A phenylalanine on the target's N-terminal strand is the landmark of this site, which joins that strand to a partly hydrophobic helical surface. The target was a killer suppression protein from the Terrabacteria group, possibly a single domain of it, and the binder was a nanobody.

Target sequence: MELTFATARLQRLFESQRELCRIHGGRCAKKLMTRLADLVAAPTLDEFRRLPGRCHELDGNRRGQLALDVEGGRRLIFSPNGSNIRRADGGLDWALVESVCVLEVVDYHD

Starting nanobody: DVQLVESGGGSVQAGGSLRLSCAASGKTSSILVVGWFRQAPGKEREGVAAGTPIFGKTYYADSVKGRFTVSLDNAENTVYLQMNSLKPEDTALYYCAASVTLSSKPLDPDKYQYWGQGTQVTVSS

A model of the two together, with the target as the first chain:
């Protein structure tokens, strides 16, 4: 899929392996880059969901966004790009999603 | 807005070398991919080489693998194409291009939003 970043700061973070490792640790940084490469390689979001990470749609305050597990409670948050990506019932049609925007990396701890 | 300016083109005998330069200016912070393309008269524009700094990867057309090398100078905001062992078939107008999206097709010209005006490379036998 085509992939963009929501902010220049986020893009620069992913462009610096050193900074990514400093903020998230070496294991998490490696998995973040693997998840990113997998997103780029998959032709649609439907093909992507067969890969590890339990990619799923979010609700509530993040409705319309997706989450992807990375490491140690960290998740990669992204949104689908494009128009006409909905089924007749109004749900997101993952097979029609060919572009995504990376929004942030979040840390979920209880 | 991104502006790209190529330089370093010229005429060379077969087996010779040239180094092309691409200077980027403007809002270059959004660039994710830089590529080199070429177009010979009567042919379609084709991808030659590309670099994706985020993955630390370079890509080459089969026709130039082992002869051409793409590299980046972050300090000068400049991309280079080192062309060795040049052949008459390499004669073309060479373009630098930049993309603000990552994709699985870094040699596809349709994936690029910004283009230079090109620099001519002529390889004589």
């Amino acid at each position: 899929m085509e992939l963009t970043f929501a902010t220049a700061r986020l893009q620069r973070l992913f462009e610096s392996q050193r900074e990514l490792c400093r903020i998230h640790g070496g294991r998490c940084a490696k998995k973040l880059m693997t998840r990113l490469a997998d997103l780029v390689a998959a032709p649609t979001l439907d093909e992507f969901r067969r890969l590890p990470g339990r990619c799923h749609e979010l609700d509530g305050n993040r409705r319309g966004q997706l989450a992807l597990d990375v490491e140690g409670g960290r998740r990669l948050i992204f949104s689908p790009n494009g128009s006409n990506i909905r089924r007749a019932d109004g749900g997101l049609d993952w097979a029609l999603v060919e572009s995504v925007c990376v929004l942030e990396v979040v840390d979920y701890h209880d | 807005d991104v502006q790209l300016v190529e330089s370093g083109g010229g005429s060379v005998q077969a087996g010779g070398s040239l180094r092309l330069s691409c200077a980027a200016s403007g809002k270059t912070s959004s660039i994710l991919v830089v590529g080199w393309f070429r177009q010979a008269p009567g042919k379609e524009r084709e991808g030659v080489a590309a670099g994706t700094p985020i993955f630390g990867k370079t890509y080459y057309a089969d026709s130039v693998k082992g002869r051409f090398t793409v590299s980046l100078d972050n300090a000068e905001n400049t991309v280079y194409l080192q062309m060795n062992s040049l052949k008459p078939e390499d004669t073309a107008l060479y373009y630098c291009a930049a993309s603000v999206t990552l994709s699985s097709k870094p040699l596809d010209p349709d994936k690029y939003q910004y283009w230079g005006q090109g620099t001519q490379v002529t390889v004589s036998s």

Numbering runs sequentially along each chain and follows no antibody scheme. All structures and effects described here were computed, and none was measured.

That phenylalanine, F5, was met by the nanobody's L32 and I54. Broadly, CDR1 faced the target's Q11, CDR2 lay against the helices, and CDR3 ran along the strand. Each variant was built on the working design, meaning the best one so far.

The first variant was L32I+F55I. L32 in CDR1 had rested against the target's F5 and Q11, while F55 in CDR2 covered its M33, L36, A37 and V40. In the model, the pair appeared to impair binding severely. I32 kept the same partners, but I55 no longer reached A37 or V40, and new contacts from the binder's P53, S103 and S104 did not compensate. Isoleucine was probably too small for that hydrophobic patch, though L32I may share the blame.

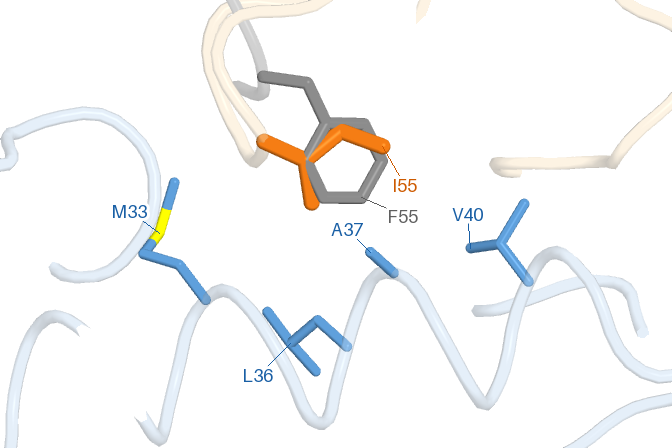
F55I beside the target's M33, L36, A37 and V40, with the old side chain in gray, the new one in orange and target residues in blue. Dashes in these pictures mark polar contacts in a single prediction; the text goes by what most predictions agree on, which may be fewer bonds.

Next came S29D+S30H+L102V+K111P. In CDR1, S29 had a backbone hydrogen bond to the target's Q11, which S30 grazed. In CDR3, L102 paired backbones with the target's L3 and touched L3 and V40, while K111 formed a salt bridge with its E2. Given these mutations, the variant was expected to fall far short of the working design. No reliable docking emerged. Proline cannot form that salt bridge and valine has less reach than leucine, so either could have contributed.

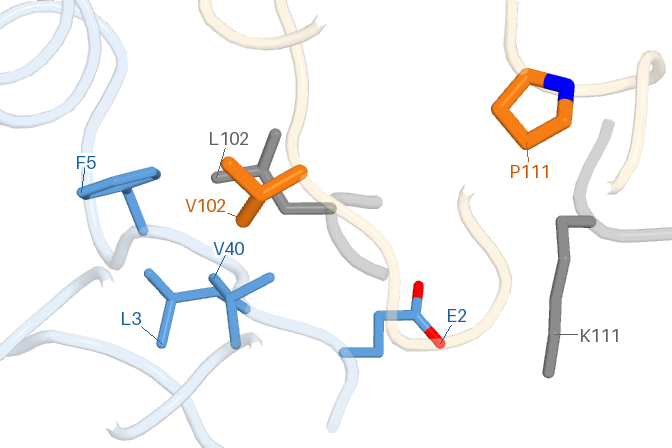
L102V and K111P near the target's E2, L3, F5 and V40.

S29Y+I31T changed CDR1 residues that both hydrogen-bonded to the target's Q11 through their backbones. With this pair, affinity would probably stay about where it was, and the starting design remained in place. Y29 and T31 preserved those bonds, and the binder's P53 picked up the target's E15. Main-chain bonds can survive very different side chains, which likely explains the tolerance.

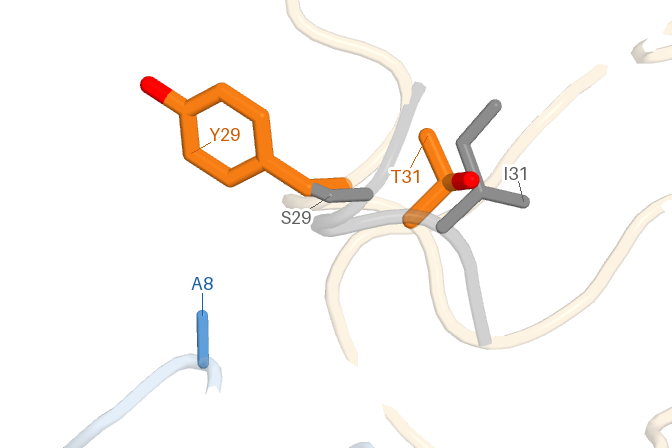
S29Y and I31T with the target's A8.

L32S+L102V+S103R+K111N replaced the leucine beside the target's F5, the leucine beside its L3 and V40, a serine skimming its M1, E2 and V40, and the lysine paired with its E2. Predicted binding went down sharply, and the nanobody could not be placed with confidence. Shrinking both leucines while removing the salt bridge plausibly undermined several anchors at once.

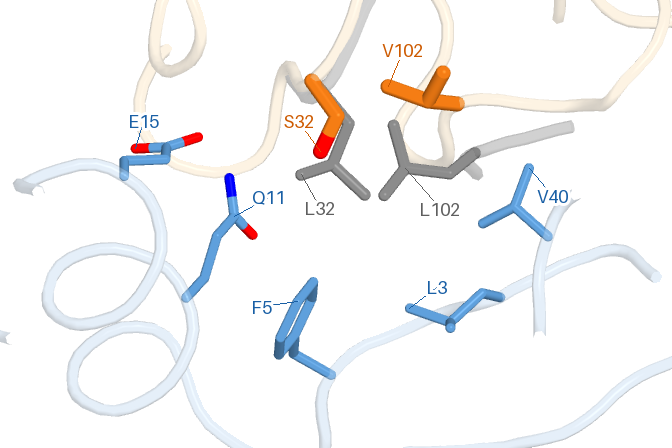
L102V and L32S superimposed on the working design, with the target's L3, F5, Q11, E15 and V40.

In S30N+I54V+L102F+S103E, both serines had been marginal contacts, I54 had nestled among the target's F5, F14, E15 and L36, and L102 had held its L3 and V40. Following these mutations, the modelled complex was much less stable. The nanobody docked differently, with F102 occupying the target's M33, L36, A37 and V40, formerly covered by F55, and also touching L3 and E15. N30 hydrogen-bonded to the target's K30, V54 ended up loosely near its D38, A41 and L51, and E103 had no lasting partner. The patch may have attracted the new aromatic ring at the expense of the original arrangement.

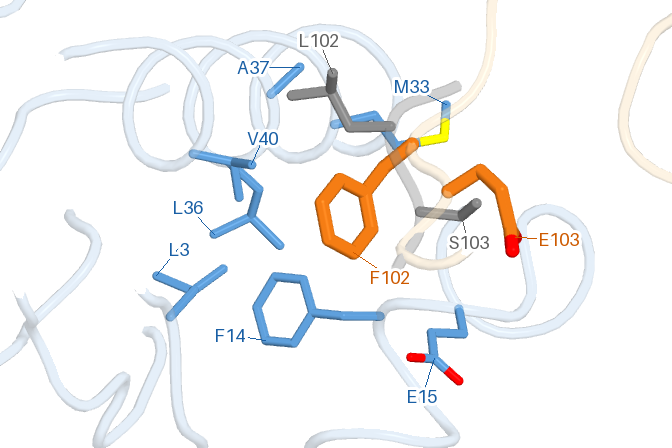
L102F and S103E in superimposed binders, with the target's L3, F14, E15, M33, L36, A37 and V40.

The binder was then altered by S29I+S30R+I54Y+T101R. The serines had faced the target's Q11, I54 the hollow beside its F5 and F14, and T101 its T4. The predicted grip was greatly loosened, with no dependable binding geometry. Tyrosine may have overfilled the hollow, although the new arginines could also have been responsible.

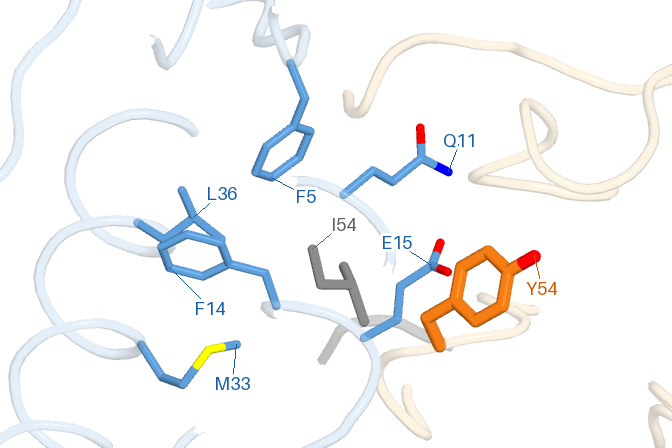
I54Y superimposed on the working design, with the target's F5, Q11, F14, E15, M33 and L36.

I54L+S104A was chemically milder, replacing the isoleucine against the target's F5, F14, E15 and L36 and a CDR3 serine that brushed its V40. It appeared to have little effect on computed binding and was not kept. L54 exchanged L36 for M33, and A104 still only brushed V40. The binder's P53 gained E15, while F55 lost V40 and L102 lost its packing against L3. These small shifts seem to have cancelled out.

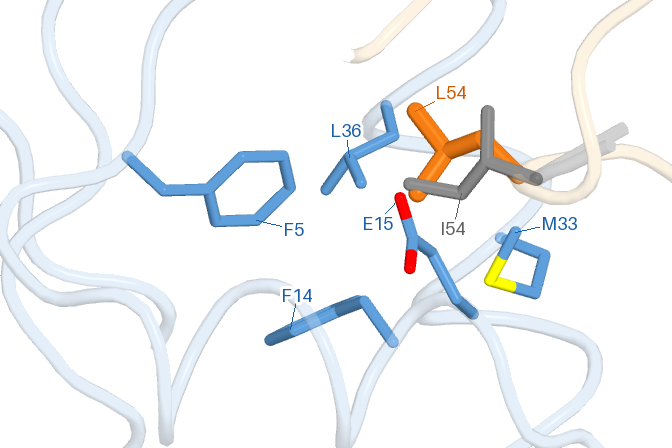
I54L among the target's F5, F14, E15, M33 and L36.

S30G+I54V trimmed the serine at the edge of the target's Q11 and the same CDR2 isoleucine. Given this pair, the variant was expected to surpass the working design, and it took over that role. G30 stayed peripheral, and V54 retained F5 and E15 but gave up F14 and L36. The binder's P53 gained E15, while L102 slipped off V40. These contacts do not explain the gain, though smaller residues may have let the loops settle more comfortably.

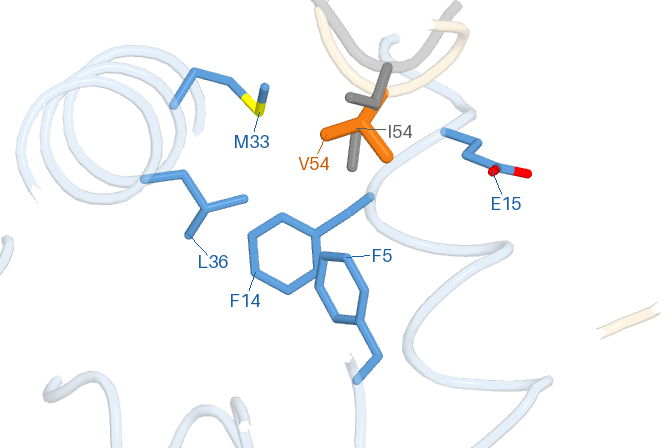
I54V with the target's F5, F14, E15, M33 and L36.

S29H+F55I+V100E+S103K involved the serine bonded to the target's Q11, the ring on its hydrophobic patch, and CDR3 residues lightly touching its T4 (V100) and its M1, E2 and V40 (S103). With these mutations, affinity would probably decrease steeply. The model found no convincing placement. F55I had now appeared in two poor variants, suggesting that the ring mattered, although the added charges clouded this case.

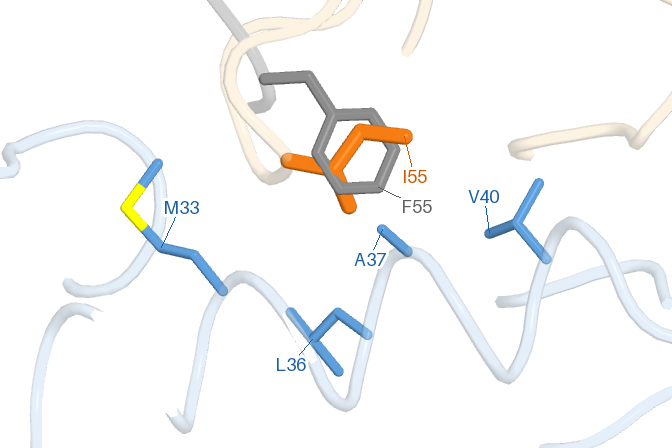
F55I facing the target's M33, L36, A37 and V40.

S103T+Q113A stayed within CDR3, where S103 skimmed the target's M1, E2 and V40 and Q113 had no consistent contact. Here predicted binding went down. Yet T103 gained a hydrogen bond to E2, the binder's L102 recovered V40, and A113 stayed clear of the target. The contacts leave the loss unexplained, and they show that an extra hydrogen bond need not mean a better design.

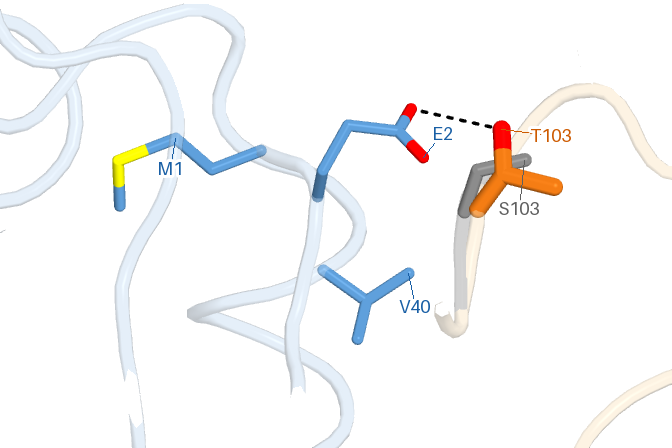
S103T beside the target's M1, E2 and V40.

L32N+P53H replaced the leucine against the target's F5 and Q11 and the CDR2 proline against its E15. Following this pair, the complex was predicted to be far less stable, and its geometry was uncertain. Asparagine is a poor substitute for leucine beside an aromatic ring, and losing proline may also have relaxed the loop carrying V54 and F55.

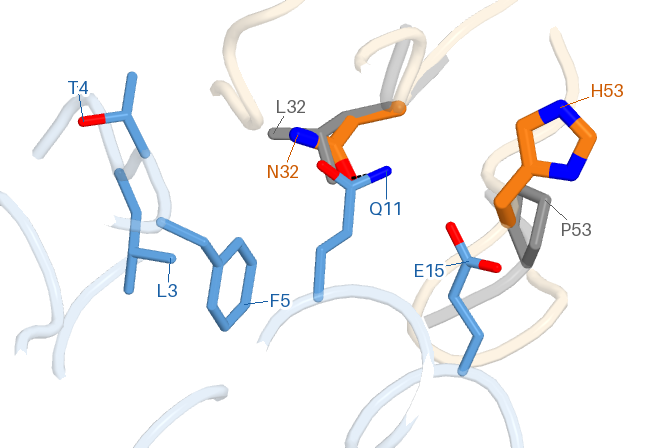
L32N and P53H with the target's L3, T4, F5, Q11 and E15.

The binder was next altered by V33A+V100L+T101I+S104A. V33 in CDR1 had no persistent contact, V100 grazed the target's T4, T101 leaned on T4, and S104 lay loosely by its V40 and A41. The modelled grip was tightened, and this became the working design. I101 now lay against E2, A104 settled onto V40, and L102 regained V40, while A33 and L100 made little or no contact. Better nonpolar coverage of V40 is a plausible reason, but S104A had brought no gain alongside I54L, and no mutation here was tested alone.

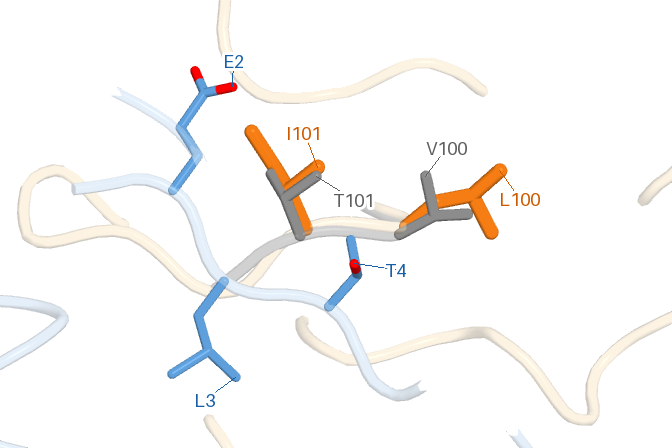
T101I and V100L along the target's E2, L3 and T4.

G30S+L100N+I101T+D110E reverted two positions and changed two others. G30 and L100 had only brushed the target's Q11 and T4 respectively, I101 had touched its E2, and D110 in CDR3 had no regular partner. The set appeared to leave predicted binding about the same and was not adopted. T101 hydrogen-bonded to E2 and touched both E2 and T4, while the other positions remained peripheral. Unless opposing effects cancelled, G30, L100 and I101 were not essential to the earlier gains.

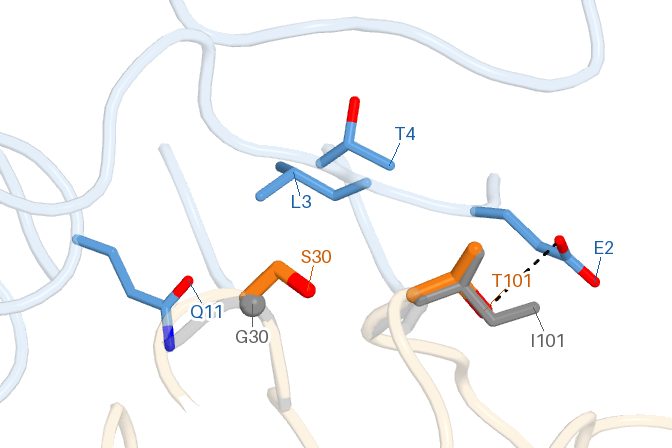
I101T and G30S with the target's E2, L3, T4 and Q11.

L32F+S103I enlarged the leucine beside the target's F5 and Q11 and the serine near its M1, E2 and V40. Given these mutations, the variant was expected to fall well short of the working design. No trustworthy complex was obtained. Both replacements were hydrophobic, so the trouble may have been shape, with too little room at one position or both.

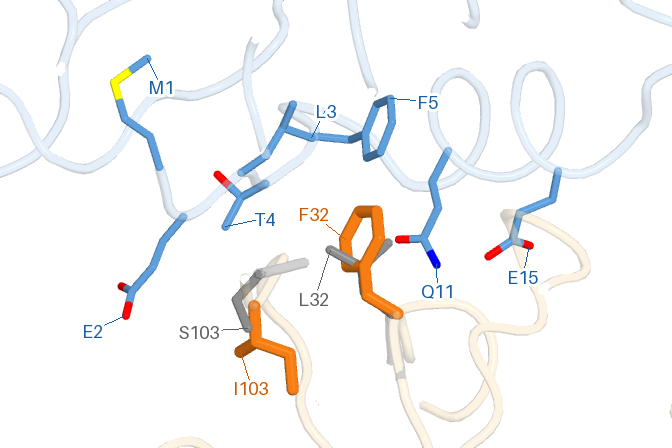
L32F and S103I superimposed on the working design, with the target's M1, E2, L3, T4, F5, Q11 and E15.

F55Q+L102M changed the ring covering the target's M33, L36, A37 and V40 and the leucine against its L3 and V40. With this pair, affinity would probably decrease greatly, and the docking was unresolved. Glutamine would bring a polar amide to a greasy surface, and flexible methionine may fit less snugly than leucine.

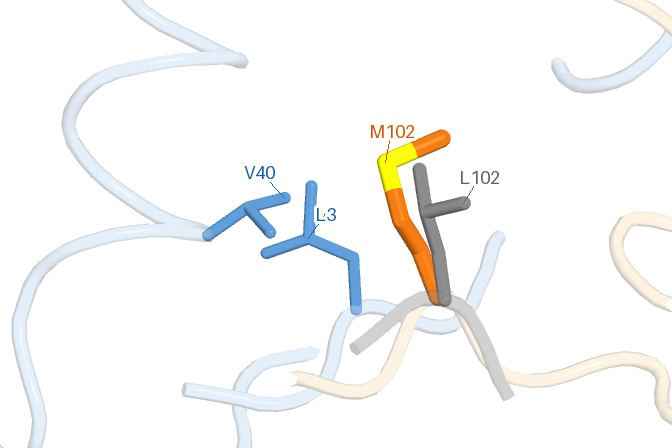
L102M beside the target's L3 and V40.

I31N+L32G+L102F+A104F affected the CDR1 pair at the target's Q11 and F5, plus the CDR3 pair that shared its V40. Computed binding went down heavily, leaving no credible binding mode. Glycine removed the side chain next to F5, while the added rings probably crowded the space around V40.

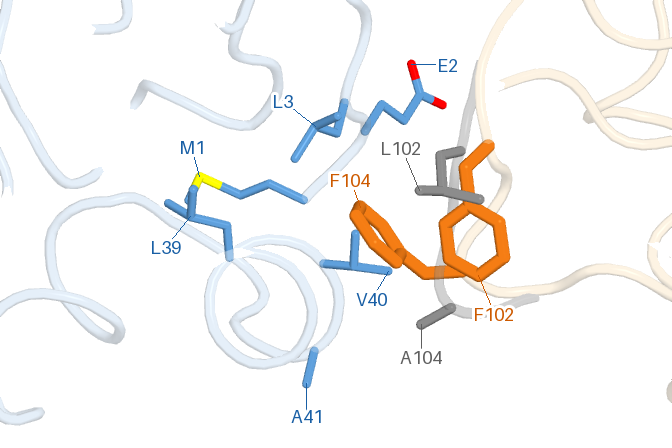
A104F and L102F superimposed on the working design, with the target's M1, E2, L3, L39, V40 and A41.

In I31P+V54N+S103A+A104F, I31 had bonded to the target's Q11, V54 had touched its F5 and E15, S103 had skimmed its M1, E2 and V40, and A104 had rested on V40. Following these mutations, the predicted complex was much less stable and could not be positioned reliably. Proline lacks a backbone NH and restricts the loop, asparagine puts polarity beside F5, and phenylalanine greatly outsizes alanine, so several causes were possible.

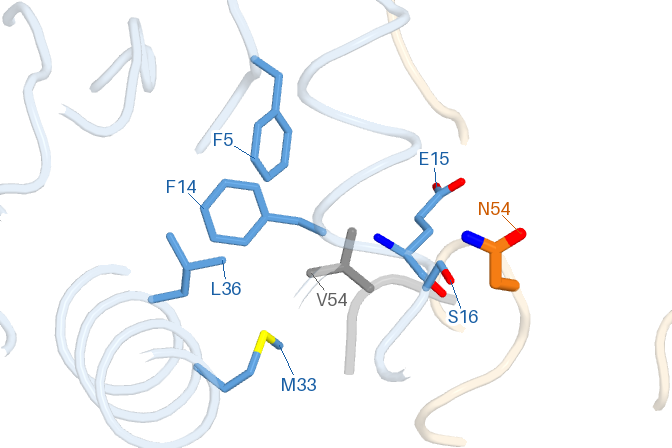
V54N superimposed on the working design, with the target's F5, F14, E15, S16, M33 and L36.

The best design overall therefore carried S30G+V33A+I54V+V100L+T101I+S104A. It was predicted to bind far better than the starting nanobody, with a confidently modelled interface.

Final nanobody: DVQLVESGGGSVQAGGSLRLSCAASGKTSGILAVGWFRQAPGKEREGVAAGTPVFGKTYYADSVKGRFTVSLDNAENTVYLQMNSLKPEDTALYYCAASLILSAKPLDPDKYQYWGQGTQVTVSS

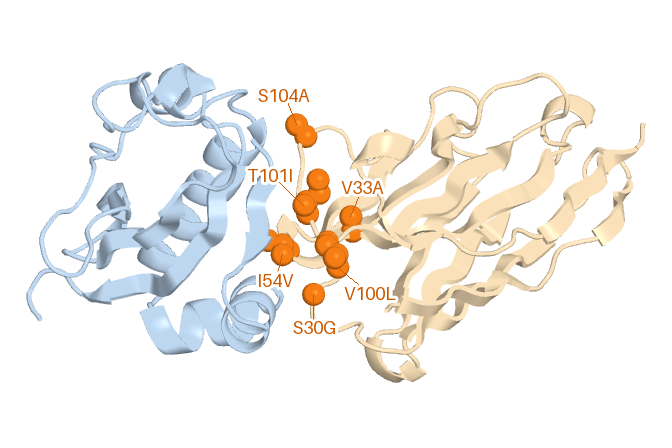
The whole final complex, with the target in pale blue, the binder in pale orange and the side chains that differ from the start as orange spheres.

For this target, the predictions favor a close hydrophobic fit. On the binder, that means an aromatic F55 over the target's M33, L36, A37 and V40, L32 against its F5 and Q11, and L102 against its L3 and V40, with the backbone pairing to L3 intact. They also favor keeping K111 for the salt bridge to the target's E2 and P53 beside its E15. Every variant that changed one of these binder residues fared far worse, although always with other mutations present.

Binder position 54 suited a modest aliphatic residue, with valine in the best design, and position 104 a small one such as alanine. Positions 29 and 31 mainly needed backbones able to bond with the target's Q11, position 101 accepted isoleucine or threonine, and position 103 was safest as serine. The predictions argue against polar replacements at binder positions 32, 54 and 55, against aromatic rings at 32, 54, 102 and 104, and against judging a design simply by the contacts it adds.